Fitting a nanobody to a helical patch of 7,8-dihydroneopterin aldolase

How does a binder grip a surface where charged, polar and oily side chains sit side by side? Charges need partners if they are to give up water, while oily groups need close cover. This is the problem posed by a mostly helical site on 7,8-dihydroneopterin aldolase from an Acidobacteriota bacterium. Every structure and outcome here is a prediction from a model, unverified by measurement.

The target sequence, possibly one domain of the protein: MTGEISVRGIRFHAFHGLTKLERKIGVRHRVDVDLVAPIGRAAESDRVEDTIDYRQVHDLVVKIGRENSFHLIETLAVRIARELLSTFSCERVRVAVQKETPVVDGIVDSVGVSVTLDRETT

The starting nanobody: EVQLVESGGGLVQTGDSLRLSCAASGSISSDYSMAWFRQAPGKQRELVARVSFTGFTIYADFAKVRFTISRDTAKQTVYLQMSSLRPEDTAVYYCAVQELLGEYWGQGTQVTVSS

Computed backbone of the complex, before any changes:
């Protein structure tokens, strides 16, 4: 049995962007993660060892987000997705990254990117 | 082809420490994690610890206090420092690498903890 594990609204202050201002002062980021993984064993055993621990997913995302300073949020999104696939037993991951206070000449609520990776991508 | 070679296993007494190491040969993508698993006779193989590409660590509950995982990315090597060993830690310990396209496993190294 396959299910989707979601960790939504992961927020942190980080230093990603093309502008020196963004990389020096930082911007609030939001990350949403959806993982497609086997859940049947955990549903029978009721043990966290038999599933993906969403607390560890959250902590890994925050670590990547805070310890790097990329020019593009596309780079951040792909890096998170690749590390989730290489760290957890999931078949597919979707990572959405948003800047909640984007540095643009205008009024927008956010700017963002979403990436989906499957474990078997040839 | 990636090959994993574990070392550092052996026979020790309760309360002793032991350090396992595992070196991966061959080319691995830059986005891989390394892990230790163990399997005692008659039991299912279970995760002991994992370290991600960026150094994020995951431990099984039984390992959190007594074991430490670390990696040397330049040598493609993972270590497991085990302390306060108990007879229930007796198992074959396997090294694993997980990357985007697949997994690689070592042949295992025996750890035996006597009373």

Numbering runs sequentially along each chain and follows no antibody scheme. The nanobody's CDR1 loop meets the target's Arg82 and Ser86, CDR2 reaches from Gln56 to Phe88, and CDR3 lies along Arg82 to Phe88. Each candidate carries one or more swaps in the binder and is compared with the reference, the best design so far.

Is S30D+Q98G expected to keep, gain or lose binding? It is likely to lose a great deal, and no reliable pose emerges. Ser30 in CDR1 has no steady contact, but Gln98 in CDR3 hydrogen-bonds to the target's backbone at Leu85 and Phe88 and rests on Ser86. Glycine has no side chain for this work, though the added charge at position 30 may share the blame.

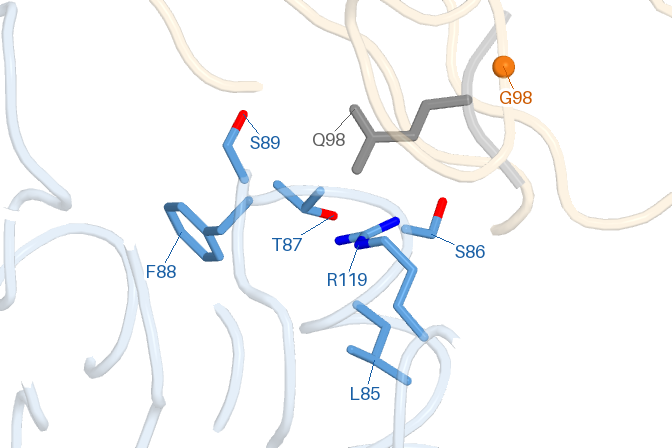
Q98G near the target's Leu85, Ser86 and Phe88, with the old side chain gray, the new one orange and target residues blue. The close-ups each come from a single predicted structure, whose polar contacts are dashed; only those that persist from model to model count as bonds in the text.

Which word suits the predicted binding of Q98L, stronger or weaker? Stronger. Leucine gives up glutamine's hydrogen bonds and lies against the target's Ser86, Thr87 and Phe88, while the binder's Thr54 gains a hydrogen bond to the target's Lys63. Nonpolar cover seems worth more here than the polar bonds it replaces. This candidate becomes the reference.

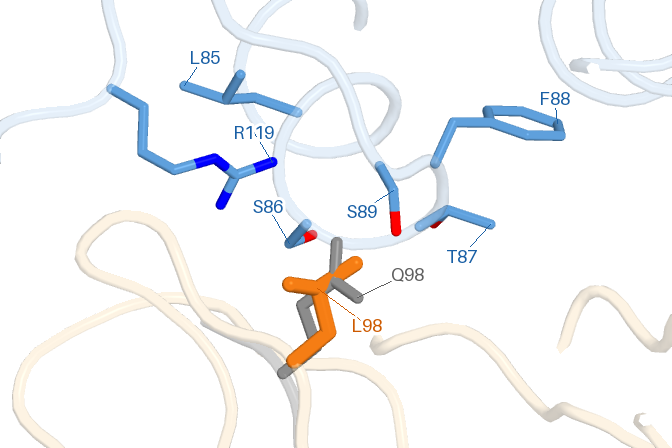
Q98L beside the target's Ser86, Thr87 and Phe88.

Would you tag F53I as better, worse or a tie? The model says far worse, with no dependable pose. Phe53 in CDR2 only grazes the target's Glu83, so its contacts do not explain the loss.

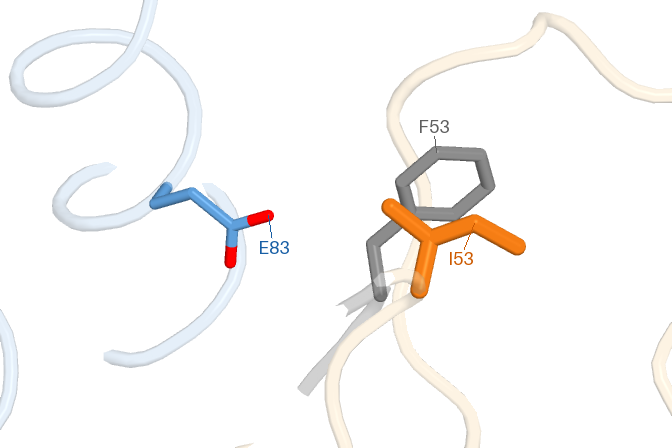
F53I beside the target's Glu83.

How would binding shift with S30A+S52N? It would likely weaken sharply, and the pose becomes uncertain. The binder's Ser30 merely brushes the target's Arg82, whereas Ser52 in CDR2 sits against Glu83 and hydrogen-bonds to it. The longer asparagine may not fit that spacing, but the two swaps cannot be separated.

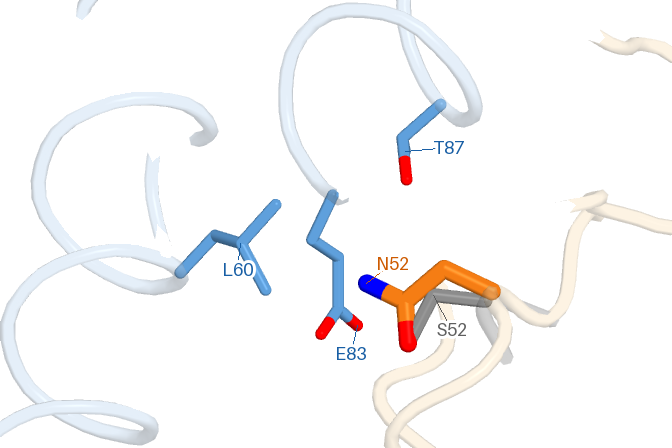
S52N, laid onto the reference pose, near the target's Leu60, Glu83 and Thr87.

Should we expect R50T+T54K to keep, gain or lose binding? A large loss is likely, with no convincing pose. Both positions are in CDR2, where Arg50 leans on the target's Thr87 and Thr54 hydrogen-bonds to Lys63 and Glu83. Threonine shortens the reach at position 50, and lysine at 54 brings a positive charge near the target's Lys63. Either could be responsible.

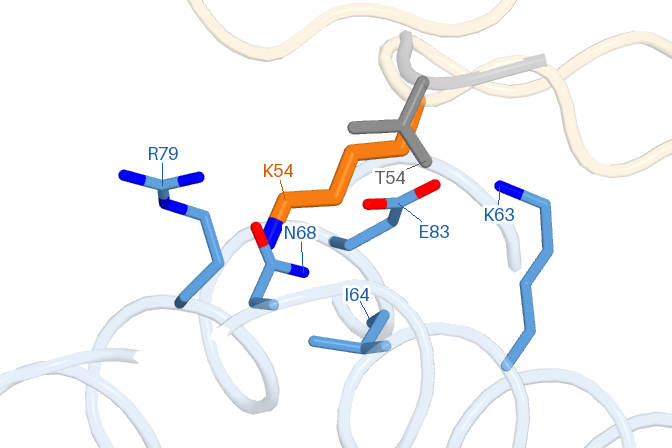
T54K, laid onto the reference pose, near the target's Lys63, Arg79 and Glu83.

Is binding predicted to be stronger or weaker with F53L? Much weaker, and the model cannot settle on a pose. Only a glancing touch on the target's Glu83 is at stake. In this reference the binder's ring might help shape CDR2, but the contacts give no answer.

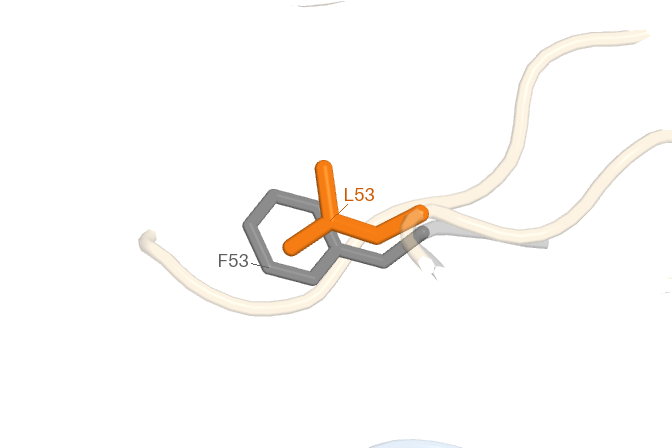
F53L, laid onto the reference pose, with no target residue close enough to draw.

Does T54S come out better, worse or tied? Better, by prediction. Serine keeps side-chain and backbone hydrogen bonds to the target's Glu83, although threonine's packing there and its bonds to Lys63 are gone. The binder's Ser52 now touches the target's Thr87, and the backbone of the binder's Asp31 bonds to the target's Ser86. Shedding a methyl group while keeping the hydroxyl may let the loop settle more comfortably. The swap joins the reference.

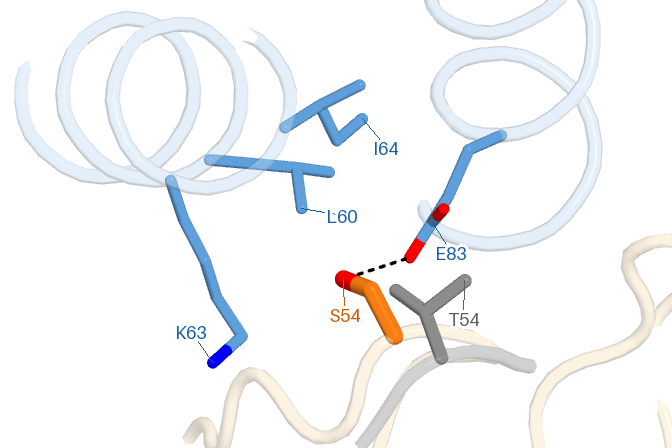
T54S near the target's Leu60, Lys63 and Glu83.

What would F56W do to binding? It would probably weaken it greatly, leaving no trustworthy pose. Phe56 in CDR2 lies across the target's Gln56, Asp59, Leu60 and Lys63, along one face of a helix. Tryptophan is also aromatic, but its double ring may be too broad for this spot.

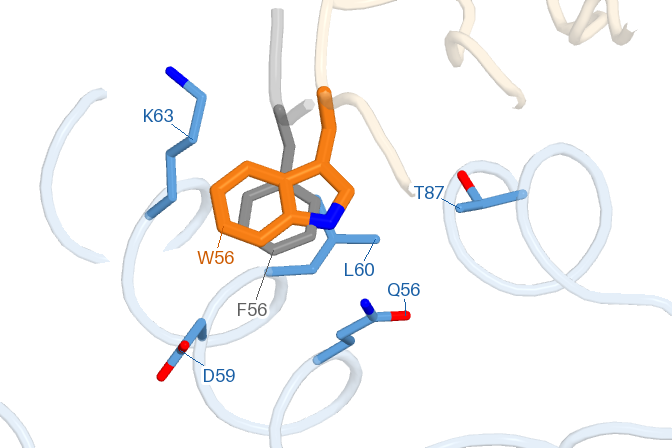
F56W against the target's Gln56, Asp59, Leu60 and Lys63.

Is Y32G+F56L likely to keep, gain or lose binding? It is likely to lose heavily, and its placement is uncertain. Tyr32 in CDR1 scarcely reaches the target's Ser86, though glycine could loosen that loop. Leucine at 56 stays oily but lacks the flat ring that covers the target's helix. Neither swap can be singled out.

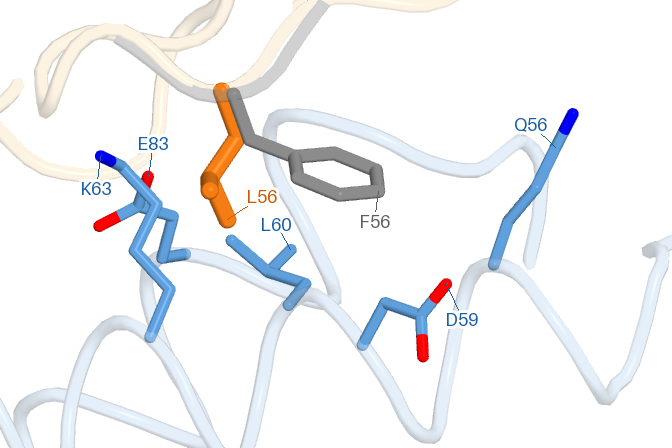
F56L, laid onto the reference pose, near the target's Gln56, Asp59, Leu60 and Lys63.

Stronger or weaker: which is expected of F56T? Far weaker, again without a reliable pose. Small, polar threonine probably cannot span the target's Gln56 to Lys63. With larger and smaller replacements both faring badly, this position appears to depend on phenylalanine's size and shape.

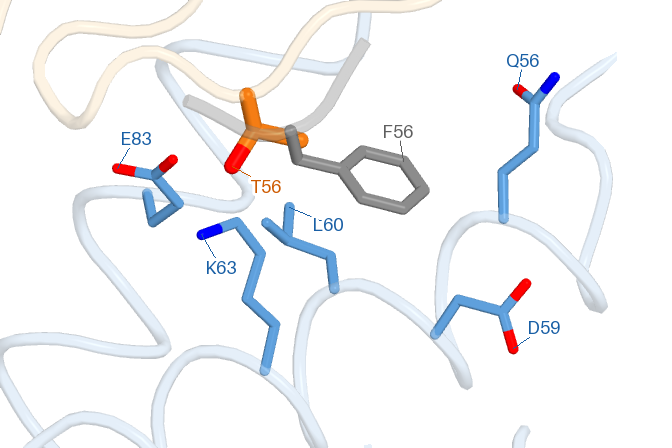
F56T near the target's Gln56, Asp59, Leu60 and Lys63.

Better, worse or a tie for E99D? Better, the model predicts. This CDR3 residue hydrogen-bonds through its backbone to the target's Arg119 both before and after, and the binder's Asp31 loses its backbone bond to the target's Ser86. The charge is the same on a shorter side chain, and the contacts do not account for the gain. The reference takes on this swap.

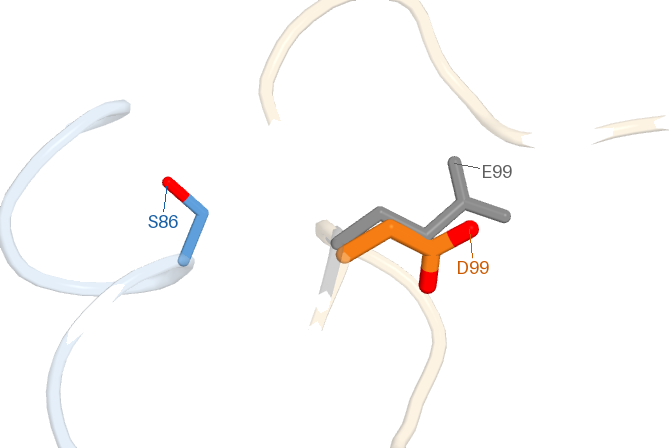
E99D with the target's Ser86.

How would binding move if the binder took on F53I+L101V? It would probably strengthen. Ile53 packs against the target's Glu83, which phenylalanine only grazed. Val101 in CDR3 rests on the target's Glu120 as leucine did, and the binder's Leu100 gains a backbone-to-backbone hydrogen bond with Glu120. F53I alone fared badly in an earlier reference, so its effect seems to depend on L101V or on the swaps adopted since. Neither swap earns sole credit, and both enter the reference.

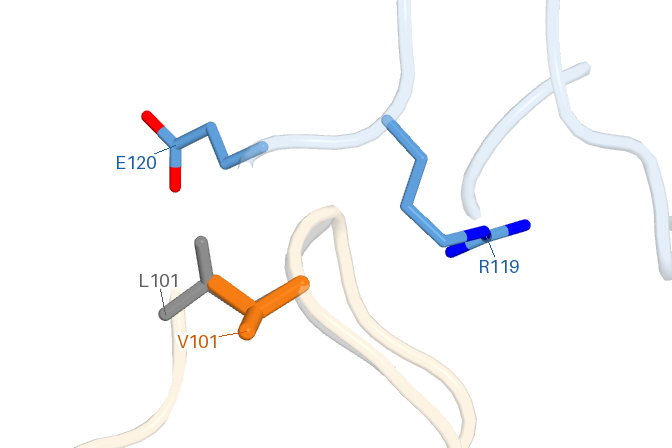
L101V beside the target's Arg119 and Glu120.

Would you expect D31K to keep, gain or lose binding? It is likely to lose much of it, with no credible pose. Asp31 in CDR1 lies against the target's Arg82 and forms a salt bridge with it. Lysine reverses the charge, presumably turning attraction into repulsion.

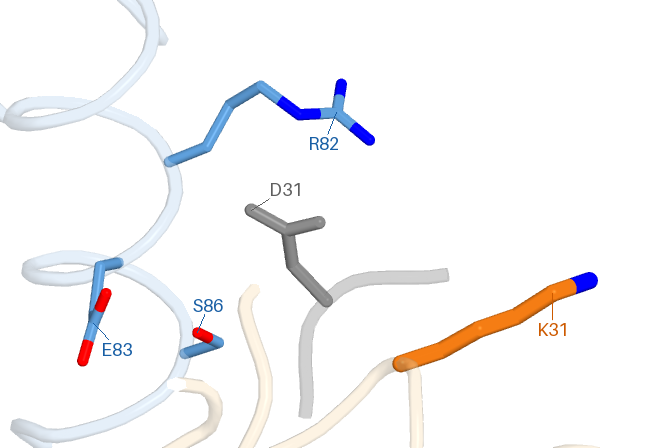
D31K, laid onto the reference pose, near the target's Arg82, Glu83 and Ser86.

Does S52H make predicted binding stronger or weaker? Much weaker, and no firm pose is found. The binder's Ser52 hydrogen-bonds to the target's Glu83 while nestling against it and Thr87. Histidine can hydrogen-bond too, but its ring probably needs more room, which would also fit the earlier result with asparagine.

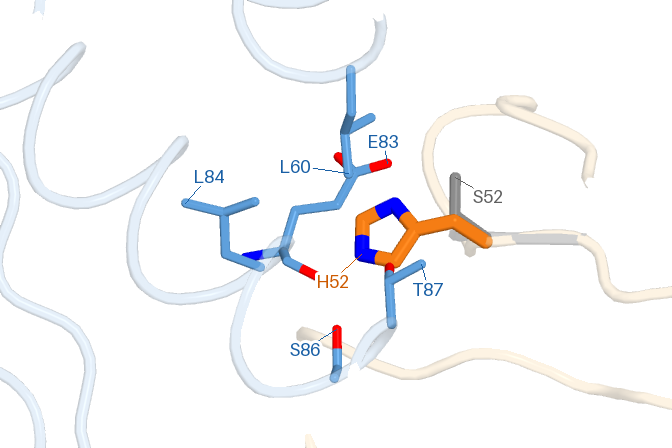
S52H, laid onto the reference pose, near the target's Leu60, Glu83 and Thr87.

Which tag fits I53V+L100F: better, worse or tie? Far worse, in the model. Val53 still touches the target's Glu83. Phe100 keeps leucine's contact with the target's Arg82 and its backbone bond to Glu120, but trades Leu85 for Ser86. The binder also loses Ser30's hydrogen bond to Arg82, Ser54's backbone bond to Lys63 and Val101's contact with Glu120. The ring may unsettle the interface, though valine could contribute.

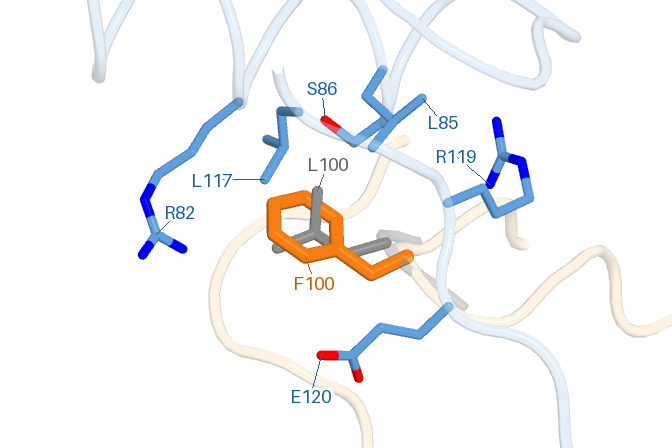
L100F among the target's Arg82, Leu85, Ser86 and Glu120.

How would binding respond to L100Y? It would likely weaken a great deal. Tyrosine still lies on the target's Arg82 and Leu85, but the backbone bond to Glu120 disappears. The binder's Asp31 regains its backbone bond to Ser86, yet Ser30 loses its bond to Arg82, Ser33 its backbone pairing with Ser86, and Ser52 its contact with Thr87. An aromatic ring here seems too bulky to leave the other loops in place.

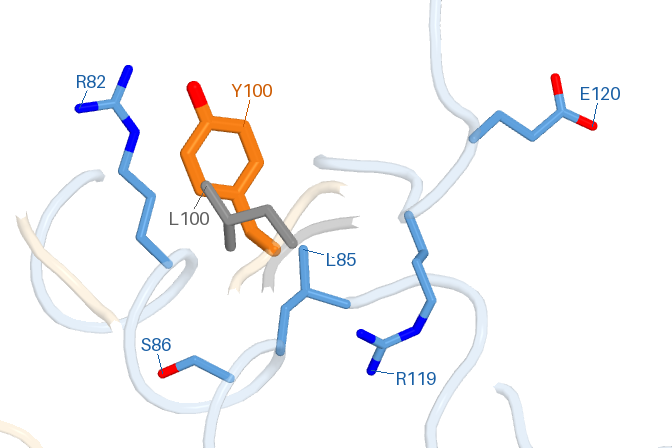
L100Y among the target's Arg82, Leu85, Ser86 and Glu120.

Is I53D expected to keep, gain or lose binding? A large loss is likely. Isoleucine packs on the target's Glu83, whereas aspartate finds no steady partner, plausibly because the two acids repel. The pose shifts, breaking the hydrogen bond from the binder's framework Gln44 to the target's Arg41, along with the contacts of Leu100 and Val101 with the target's Glu120.

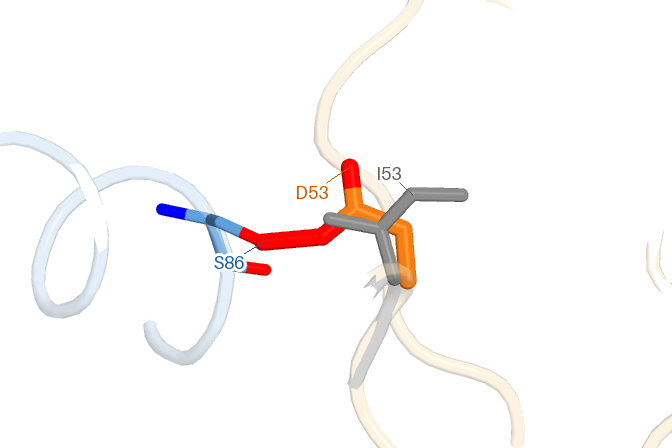
I53D with the target's Ser86, the old binder laid onto the new pose.

Which word describes predicted binding with I58Y, stronger or weaker? Weaker. Ile58 in CDR2 touches the target's Gln56 and Phe88, while tyrosine keeps only Gln56. The binder's Leu100 and Val101 also lose their hold on the target's Glu120. A compact, branched side chain appears to fit beside Phe88 better than a long ring with a polar tip.

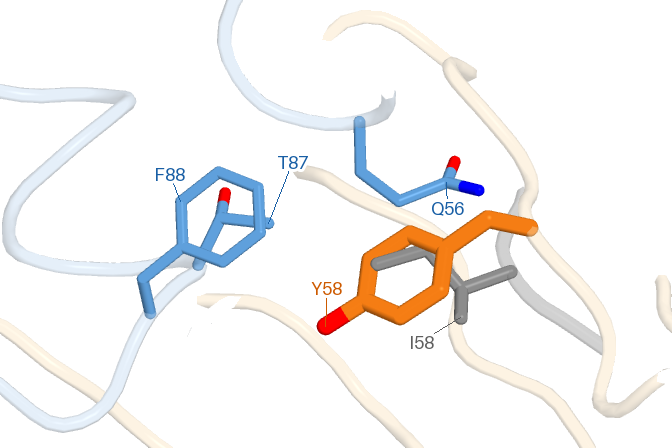
I58Y near the target's Gln56, Thr87 and Phe88.

The best design overall carries F53I+T54S+Q98L+E99D+L101V. It is predicted to bind far better than the starting nanobody, and its interface is modelled with confidence.

Its sequence: EVQLVESGGGLVQTGDSLRLSCAASGSISSDYSMAWFRQAPGKQRELVARVSISGFTIYADFAKVRFTISRDTAKQTVYLQMSSLRPEDTAVYYCAVLDLVGEYWGQGTQVTVSS

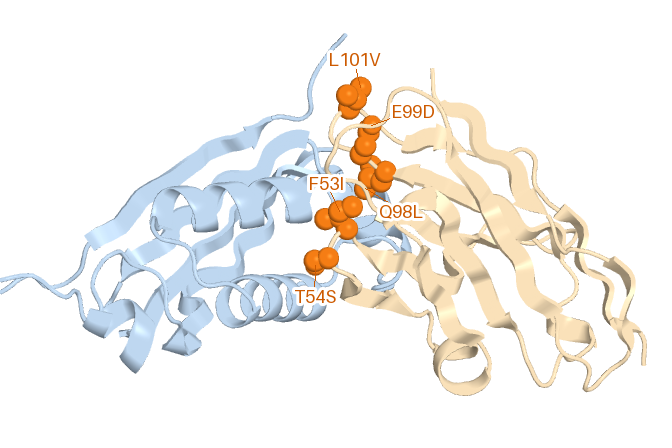
The final complex, with the target pale blue, the binder pale orange and side chains that differ from the start as orange spheres.

What, then, does this target want? The predictions favor an acid at binder position 31 facing the target's Arg82, and small serines at 52 and 54 bonding to Glu83, with Ser54 also reaching Lys63 in the final design. They favor fitted nonpolar side chains around these: Phe56 across the target's Gln56 to Lys63, Ile58 beside Phe88, Leu98 over Ser86 to Phe88, and Leu100 on Arg82 and Leu85.

The binder's Asp99 and Leu100 add backbone bonds to the target's Arg119 and Glu120, while Ser33 bonds to Ser86, Arg50 rests on Thr87 and Gln44 bonds to Arg41. Ile53 and Val101 are favored as a pair in this setting. The predictions argue against placing like charges opposite the target's Arg82 or Glu83, adding bulk at binder positions 52, 58 or 100, and making the side chain at 56 either larger or smaller.